Q: The target is an archaeal DNA-binding transcriptional regulator of the Lrp family, possibly just one domain of it: MSVGFVLINVTPGKERDVFDLLLKEPDIPEIYPLFGEYDLIAKVMVKDFDQLSDIVFNRIRKINGVTDTKTLTGGKF

The starting binder is an antibody Fv: VH: QVQLQESGPGLVKPSQTLSLTCSFSGFSLSESYHAVGWIRQPSGKGLEWLAHISYNDVKYYNPSLKSRLTISKDTSKNQVSLKITSVTAADTAVYFCAHRDYFRGNLDYWGQGTLVTVSS VL: DIQMTQSTSSLSASVGDRVTITCRASQSIRNKLNWYQQKPGKAVKLLIYYASILQSGVPSRFSGSGSGTDYTLTISSLQQEDFATYFCQQRFSVALTFGQGTKLEIK

Backbone model:
């Protein structure tokens, strides 16, 4: 298993709703609200970069209220 | 209803440590996703953010003042404290504490402020 | 640090006037911009967050606009109770910074 981190921005007023949806994702063991440029950070457990890309584009970015994301990967993929 | 109240020494001599306490009600730092911050205002001047502390004890400091600042909390007393070491006349200001909502990041409730004068 | 500039430190106006206060950030802050009202001896009040969203309980004569680096606060018809100092503040970075303030005075 490999780890990706996804920074997430949210439409104002939907911060808690998006947080709660991401808490239920089995591939996202950790999610935290942030101060700063991004509103949330999610730790994503994946097999490889293809799975990380699929989770980001087809699950996280599809959530109503997610406005943009930035993916950070470790050197251990 | 969220309320915050600052308390401080009023007068502090140069080179001493300034200690401030924020007492609050209407939320607890034992509850997730709350933070309390400190902001100051020198007479006739703008607002300067100093620090804030989160429910999970993560601390954030103004980088220009970080070496002189210590923020801490006492969750059981609903209090947050700020210490400023080696004070000078430039630290004379009204000091405010404020609640910060984690999900929107706003300083949404403020105390009325307490004046601290640094004088010989 | 992100510098916030309010180029006007003091502004004179009459009751009923439309007033606009400007704020410029030293870099794009993606609408993570708040406006605050300060009156002497009173707690500071949040008026507007995310550049344009009115805080609950704030009168509708207050509005905010802008994007990127340039933001404005507008009071559409000034009331007696609106004479105060107004500060913009960015929350784009972890280190919060405020504009210098614009004092709105009775003409």
């Amino acid at each position: 298993m490999s780890v990706g981190f996804v920074l997430i921005n949210v439409t104002p007023g939907k911060e808690r709703d998006v947080f709660d949806l991401l808490l239920k994702e089995p591939d996202i063991p950790e999610i935290y609200p942030l101060f700063g440029e991004y509103d949330l950070i999610a730790k994503v457990m994946v097999k490889d970069f293809d799975q990380l890309s699929d989770i980001v584009f087809n699950r996280i970015r599809k959530i109503n209220g997610v406005t943009d994301t930035k993916t950070l990967t470790g050197g251990k993929f | 209803q969220v309320q915050l109240q600052e308390s401080g020494p009023g007068l502090v001599k140069p080179s001493q440590t300034l200690s401030l306490t924020c007492s609050f009600s209407g939320f607890s730092l034992s509850e997730s996703y709350h933070a309390v911050g400190w902001i100051r205002q020198p007479s006739g001047k703008g607002l300067e953010w100093l620090a804030h502390i989160s429910y999970n004890d993560v601390k954030y400091y103004n980088p220009s003042l970080k070496s002189r600042l210590t923020i801490s909390k006492d969750t059981s007393k609903n209090q947050v404290s700020l210490k400023i070491t080696s004070v000078t006349a430039a630290d004379t200001a009204v000091y405010f504490c404020a609640h910060r909502d984690y999900f929107r990041g706003n300083l949404d409730y403020w105390g009325q402020g307490t004046l601290v004068t640094v004088s010989s | 640090d992100i510098q916030m500039t309010q180029s006007t430190s003091s502004l004179s106006a009459s009751v009923g006037d439309r007033v606009t206060i400007t704020c410029r950030a030293s870099q794009s802050i993606r609408n993570k911009l708040n406006w605050y009202q300060q009156k002497p001896g009173k707690a500071v009040k949040l008026l507007i967050y995310y550049a344009s969203i009115l805080q609950s309980g704030v009168p509708s004569r207050f509005s905010g606009s802008g994007s990127g680096t340039d933001y404005t606060l507008t009071i559409s018809s000034l009331q007696q109770e609106d004479f105060a100092t107004y500060f913009c503040q960015q929350r784009f970075s972890v280190a919060l910074t405020f504009g210098q303030g614009t004092k709105l005075e009775i003409k």

Where do they meet?

A: The site centers on the target loop from Leu34 to Tyr38. VH surrounds target Phe35 and reaches Pro33 and a helix bearing Glu15, Arg16 and Phe19. VL meets target Pro12 and the acidic Glu37, Asp39 and Asp68. Numbering is sequential along each chain, not by an antibody scheme. All structures and outcomes here are computed predictions, not experimental measurements.

Q: What does VH F103K do?

A: VH Phe103, in CDR-H3, lies against target Glu15, Arg16, Phe19 and Pro33. Lysine brings a large predicted loss. The mutant has no reliable pose, so its contacts are unknown, but a flexible, charged side chain is probably a poor substitute for a ring covering nonpolar surface.

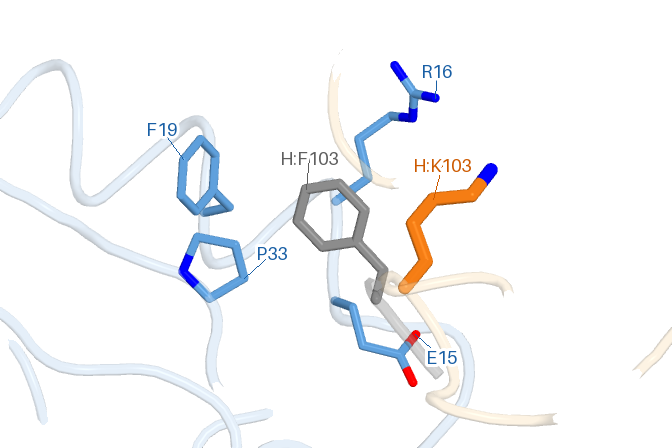
VH F103K, with the old side chain gray, the new one orange, and target Glu15, Arg16, Phe19 and Pro33 blue. Throughout, dashed lines are the polar contacts of just the one model drawn; the discussion ignores those that don't recur across predictions.

Q: And VH Y33N?

A: VH Tyr33, in CDR-H1, rests on target Phe19 and Pro33. This mutant is expected to be a much weaker binder than the starting design. It cannot be placed with confidence either; asparagine is likely too short and polar for that hydrophobic patch.

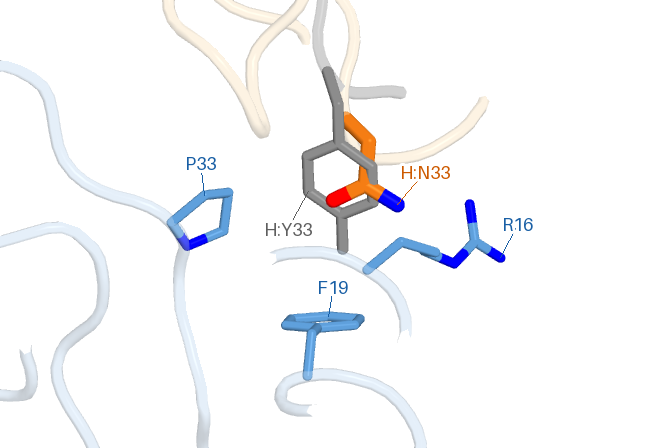
VH Y33N near target Arg16, Phe19 and Pro33.

Q: What about VH Y33F?

A: This removes only the hydroxyl from the ring touching target Phe19 and Pro33. The prediction is essentially unchanged, and tyrosine stays. Phenylalanine keeps the same partners, suggesting that the hydroxyl contributes little.

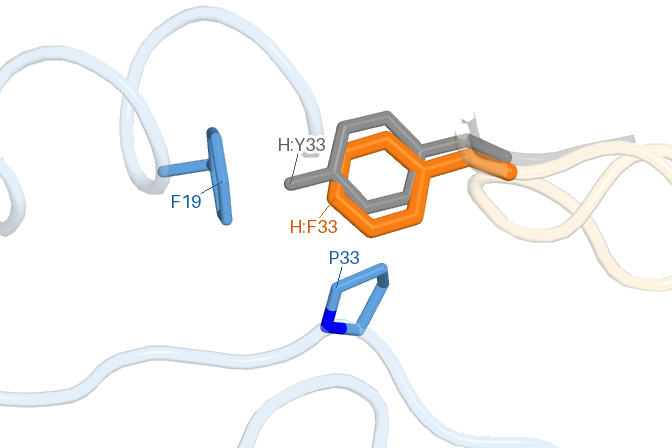
VH Y33F beside target Phe19 and Pro33.

Q: How does VH R100P fare?

A: VH Arg100, in CDR-H3, lies against target Phe35. With proline, the modelled interface deteriorates sharply, and no dependable pose emerges. Proline removes the long side chain and restricts the backbone, and either change could disturb the pocket around target Phe35.

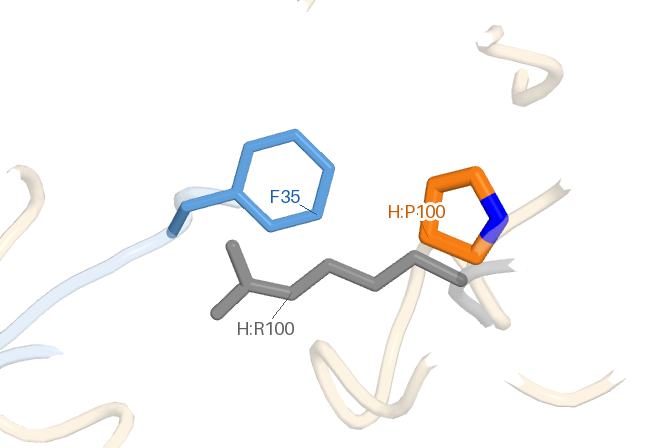
VH R100P beside target Phe35.

Q: What happens with VL F92Y?

A: VL Phe92, in CDR-L3, leans on target Glu37, and their backbones share a hydrogen bond. The edit is expected to hurt. Tyrosine hydrogen-bonds to target Glu37, but its packing and backbone bond move to Gly36. In the shifted pose, VL Arg30 gains contact with target Glu37, while VH Tyr33 loses target Pro33, and VH Ala35 and His52 lose target Phe35. The new polar contacts apparently do not repay the lost packing.

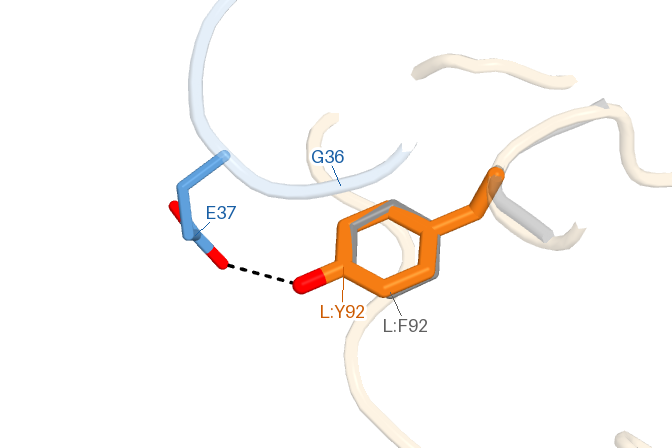
VL F92Y near target Gly36 and Glu37, with the old binder laid onto the new pose.

Q: And VH R104I?

A: VH Arg104, in CDR-H3, forms a salt bridge with target Glu15. The mutant underperforms in silico. Isoleucine only grazes that glutamate, and the pose moves. VL Arg30 picks up target Asn9, Glu37 and Asp39, but again VH Tyr33 leaves target Pro33, and VH Ala35 and His52 leave target Phe35. The cause could be the missing bridge or a branched side chain that suits the loop poorly; this mutant cannot separate them.

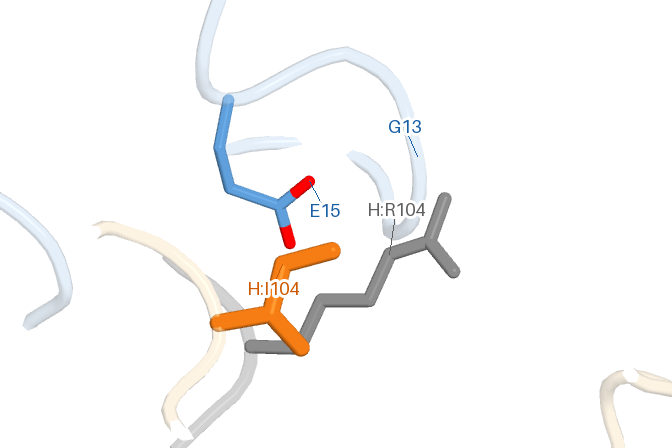
VH R104I near target Gly13 and Glu15.

Q: What does VH R100V do?

A: It shortens the side chain that meets target Phe35, and the result is a predicted loss. Valine still contacts that ring, but VH Ala35 no longer does, so arginine may help shape the surrounding pocket.

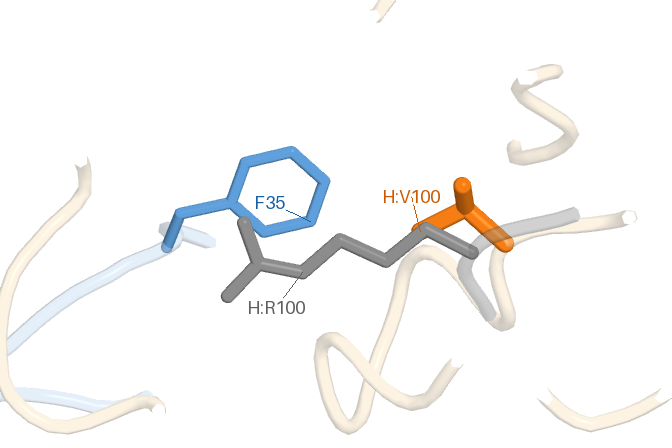
VH R100V beside target Phe35.

Q: What about VH Y60F?

A: VH Tyr60, in CDR-H2, also borders target Phe35. The mutant performs about the same in silico and is not kept. Phenylalanine preserves the contact, so this hydroxyl also seems dispensable.

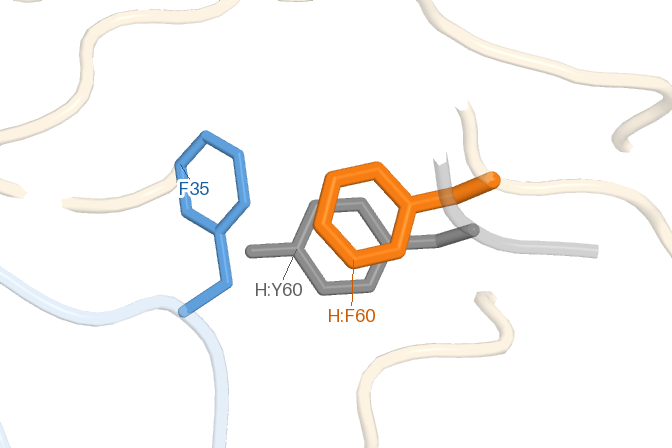
VH Y60F beside target Phe35.

Q: How does VH H34V fare?

A: VH His34, in CDR-H1, has no consistent contact with the target. The modelled interface improves, and this mutant becomes the best design so far. Valine makes no lasting contact either, so contacts do not explain the gain. It might help position its neighbors, VH Tyr33 and Ala35.

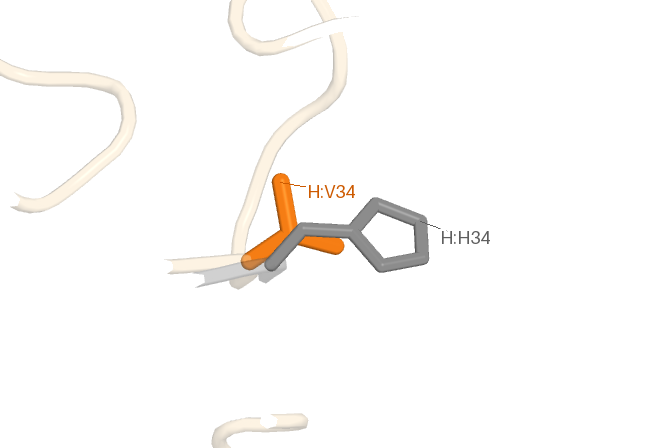
VH H34V, with no target residue close enough to draw.

Q: What happens when VH R104G is added?

A: In the best design so far, VH Arg104 only brushes target Glu15. The edit gives a predicted gain and is carried forward with VH H34V. Glycine is just as marginal a contact, but VH Tyr102 now reaches target Leu34. Its backbone freedom may let CDR-H3 settle in a way isoleucine does not, although the two edits are made on different backgrounds. A positive charge here appears unnecessary.

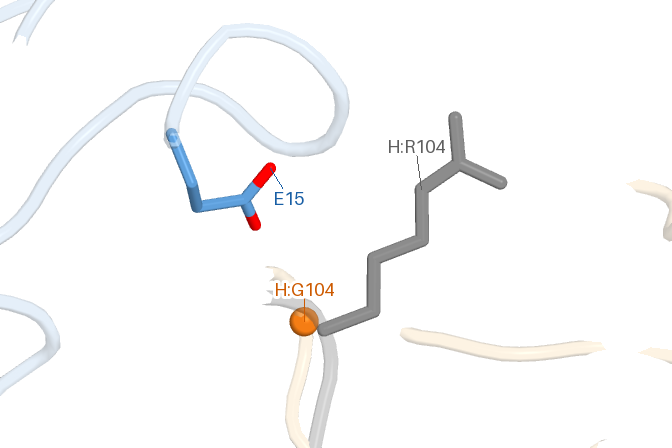
VH R104G near target Glu15.

Q: And VH Y102I?

A: VH Tyr102 now spans target Pro33, Leu34 and Phe35. This mutant is expected to be a far weaker binder than the best design so far. Isoleucine makes no stable contact, and the pose shifts. VL Phe92 gains target Gly36 and VL Val94 gains target Phe35, but VH Ala35 and Tyr60 lose that ring, and VL Arg30 loses its bridge to target Asp68. The broad tyrosine ring probably covers this stretch as a shorter, branched side chain cannot.

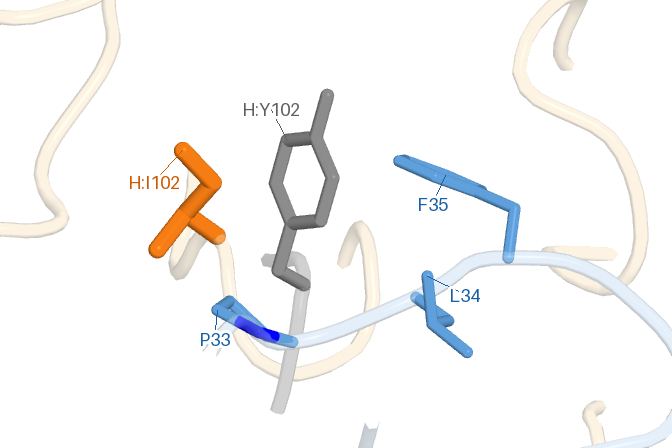
VH Y102I near target Pro33, Leu34 and Phe35.

Q: What about VH R100V together with VH D101Y?

A: VH Arg100 sits against target Phe35, which VH Asp101 only skims. The pair underperforms heavily in silico. Valine keeps the contact and tyrosine just reaches target Arg16, while VL Lys32 and Val94 add packing against target Glu37 and Phe35, respectively. These contacts do not explain the loss. VH R100V is unfavorable alone on the starting design, but the share due to VH D101Y is unknown.

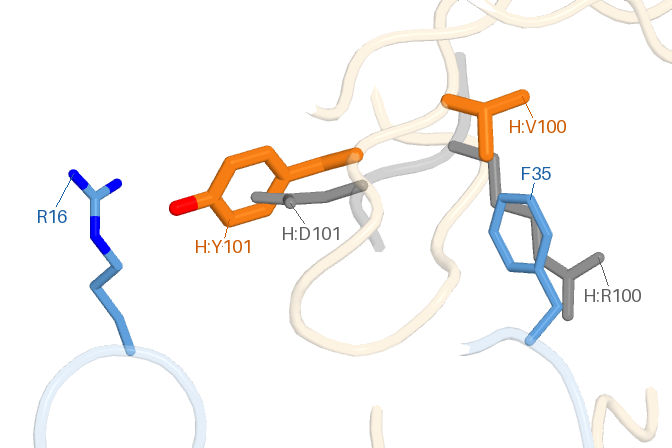
VH R100V and VH D101Y near target Arg16 and Phe35.

Q: What does VL Y50R do?

A: VL Tyr50, in CDR-L2, covers target Pro12. The modelled interface deteriorates greatly. Arginine keeps that contact and forms salt bridges with target Glu15 and Asp39, but the pose changes. VL Lys32 gains a bond to the backbone of target Tyr38, and VL Phe92 engages target Gly36. Meanwhile VH Ala35 and Tyr60 lose target Phe35, and VH Tyr102 loses target Leu34. The added charge pairing seems to come at the expense of the hydrophobic center.

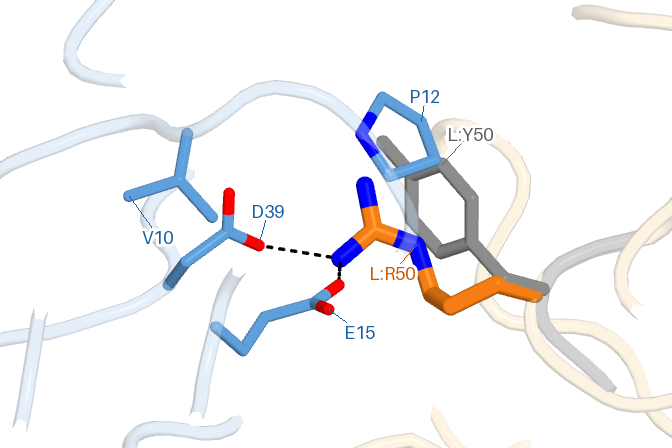
VL Y50R near target Val10, Pro12, Glu15 and Asp39, with the old binder laid onto the new pose.

Q: How does VH S54A fare?

A: VH Ser54, in CDR-H2, makes glancing contact with target Phe35. The edit is predicted to be neutral and is not kept. Alanine has no persistent contact, suggesting that the serine adds little.

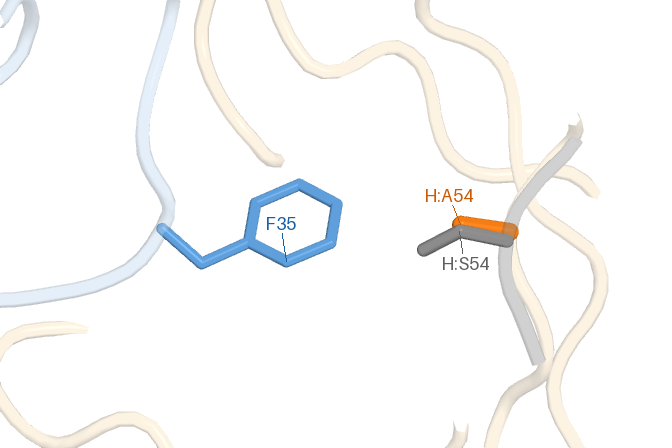
VH S54A near target Phe35.

Q: And VH R100L with VL R30K?

A: VH Arg100 flanks target Phe35, while VL Arg30, in CDR-L1, forms a salt bridge with target Asp68. Together the edits give a large predicted loss. Leucine still meets target Phe35, and lysine pairs instead with target Glu37, against which VL Lys32 now rests too. VH Ala35 loses target Phe35, and VH Tyr102 loses target Leu34. Looser packing or the redirected bridge could be responsible, and neither edit can be singled out.

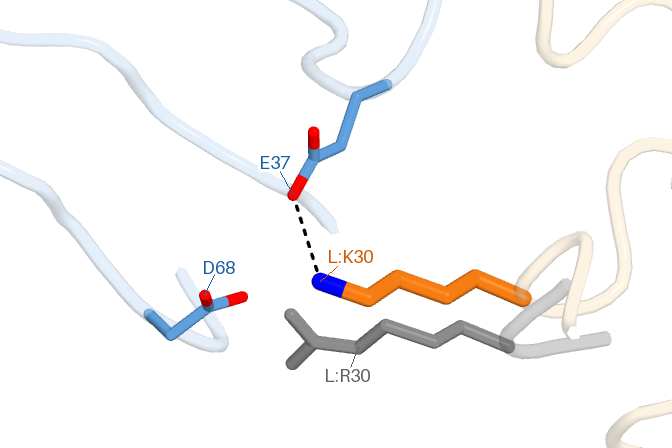
VL R30K near target Glu37 and Asp68.

Q: What about VH R100W?

A: This puts a bulky aromatic group where arginine meets target Phe35. It is expected to hurt a great deal. Tryptophan contacts that ring, as VL Val94 now does, but VH Ala35 loses it. As with valine, simply touching the ring seems insufficient; arginine's slender shape or its charge may matter.

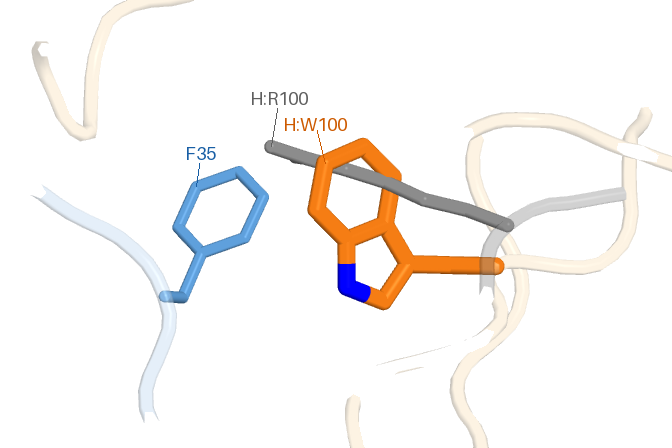
VH R100W beside target Phe35.

Q: What happens with VH Y33M?

A: It replaces the ring lying on target Phe19 and Pro33. The modelled interface is about as good as before, and tyrosine stays. Methionine reaches the same residues. Taken with phenylalanine and asparagine, this suggests that the position needs a sizable hydrophobic side chain, not necessarily an aromatic one.

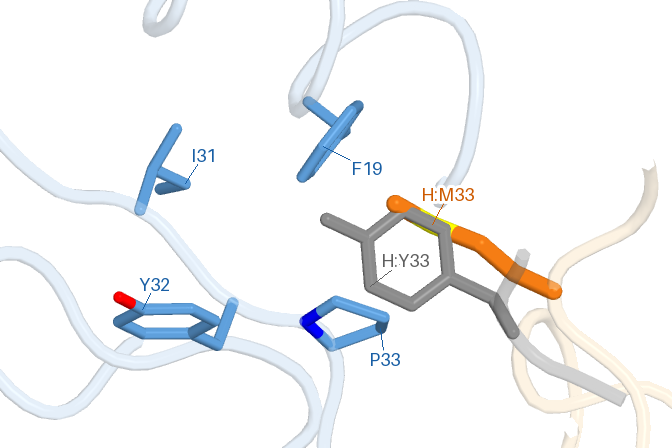
VH Y33M near target Phe19, Ile31, Tyr32 and Pro33.

Q: And VH V58E with VL I29V?

A: Neither VH Val58, in CDR-H2, nor VL Ile29, in CDR-L1, consistently touches the target. The mutant outperforms the best design so far in silico, and both edits are kept. The new residues also lack stable contacts, and VH Tyr60 loses target Phe35. The contacts leave the gain unexplained, and it cannot be credited to either edit alone.

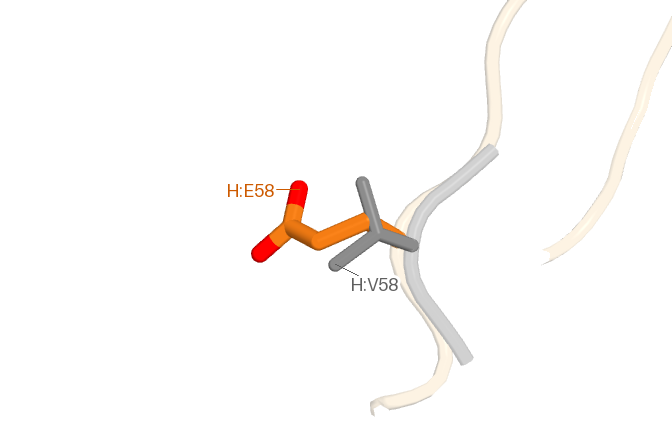
VH V58E, with no target residue close enough to draw.

Q: Which design is best overall?

A: The one carrying VH H34V, V58E and R104G with VL I29V: VH: QVQLQESGPGLVKPSQTLSLTCSFSGFSLSESYVAVGWIRQPSGKGLEWLAHISYNDEKYYNPSLKSRLTISKDTSKNQVSLKITSVTAADTAVYFCAHRDYFGGNLDYWGQGTLVTVSS VL: DIQMTQSTSSLSASVGDRVTITCRASQSVRNKLNWYQQKPGKAVKLLIYYASILQSGVPSRFSGSGSGTDYTLTISSLQQEDFATYFCQQRFSVALTFGQGTKLEIK

It is expected to be a much stronger binder than the starting design, and its interface is predicted with confidence.

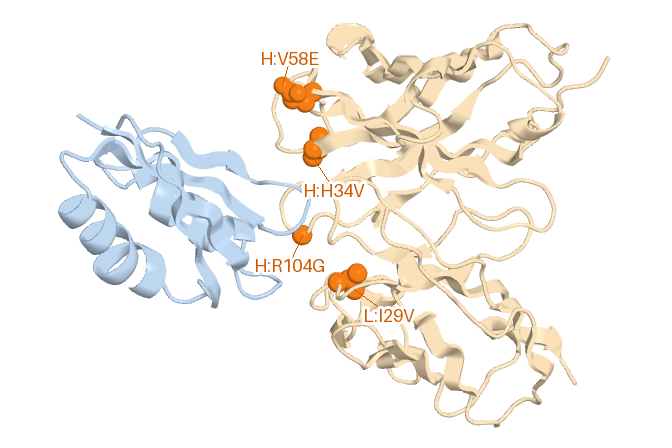
The whole final complex, with the target pale blue, the binder pale orange and the side chains that differ from the start as orange spheres.

Q: What does this target want from a binder?

A: The predictions favor close packing around target Phe19 and the stretch from Pro33 to Phe35. That means aromatic rings at VH 102 and 103, a sizable hydrophobic residue at VH 33, and VH Arg100 joining Ala35 and His52 around target Phe35.

Beside this center, the favored design meets acidic residues with basic ones. VL Arg30 pairs with target Asp68, and VL Lys32 and Arg91 with target Asp39, though no mutant isolates these bridges. VL Phe92 holds target Glu37, while VL Tyr50 and Ile53 cover target Pro12.

The predicted gains come from positions with little or no direct contact: valine at VH 34, glycine at VH 104, and VH Glu58 together with VL Val29. The predictions disfavor putting lysine or asparagine on the hydrophobic patch, replacing VH Arg100 with proline or a hydrophobic residue, and adding hydrogen bonds or salt bridges at the cost of the packing around target Phe35.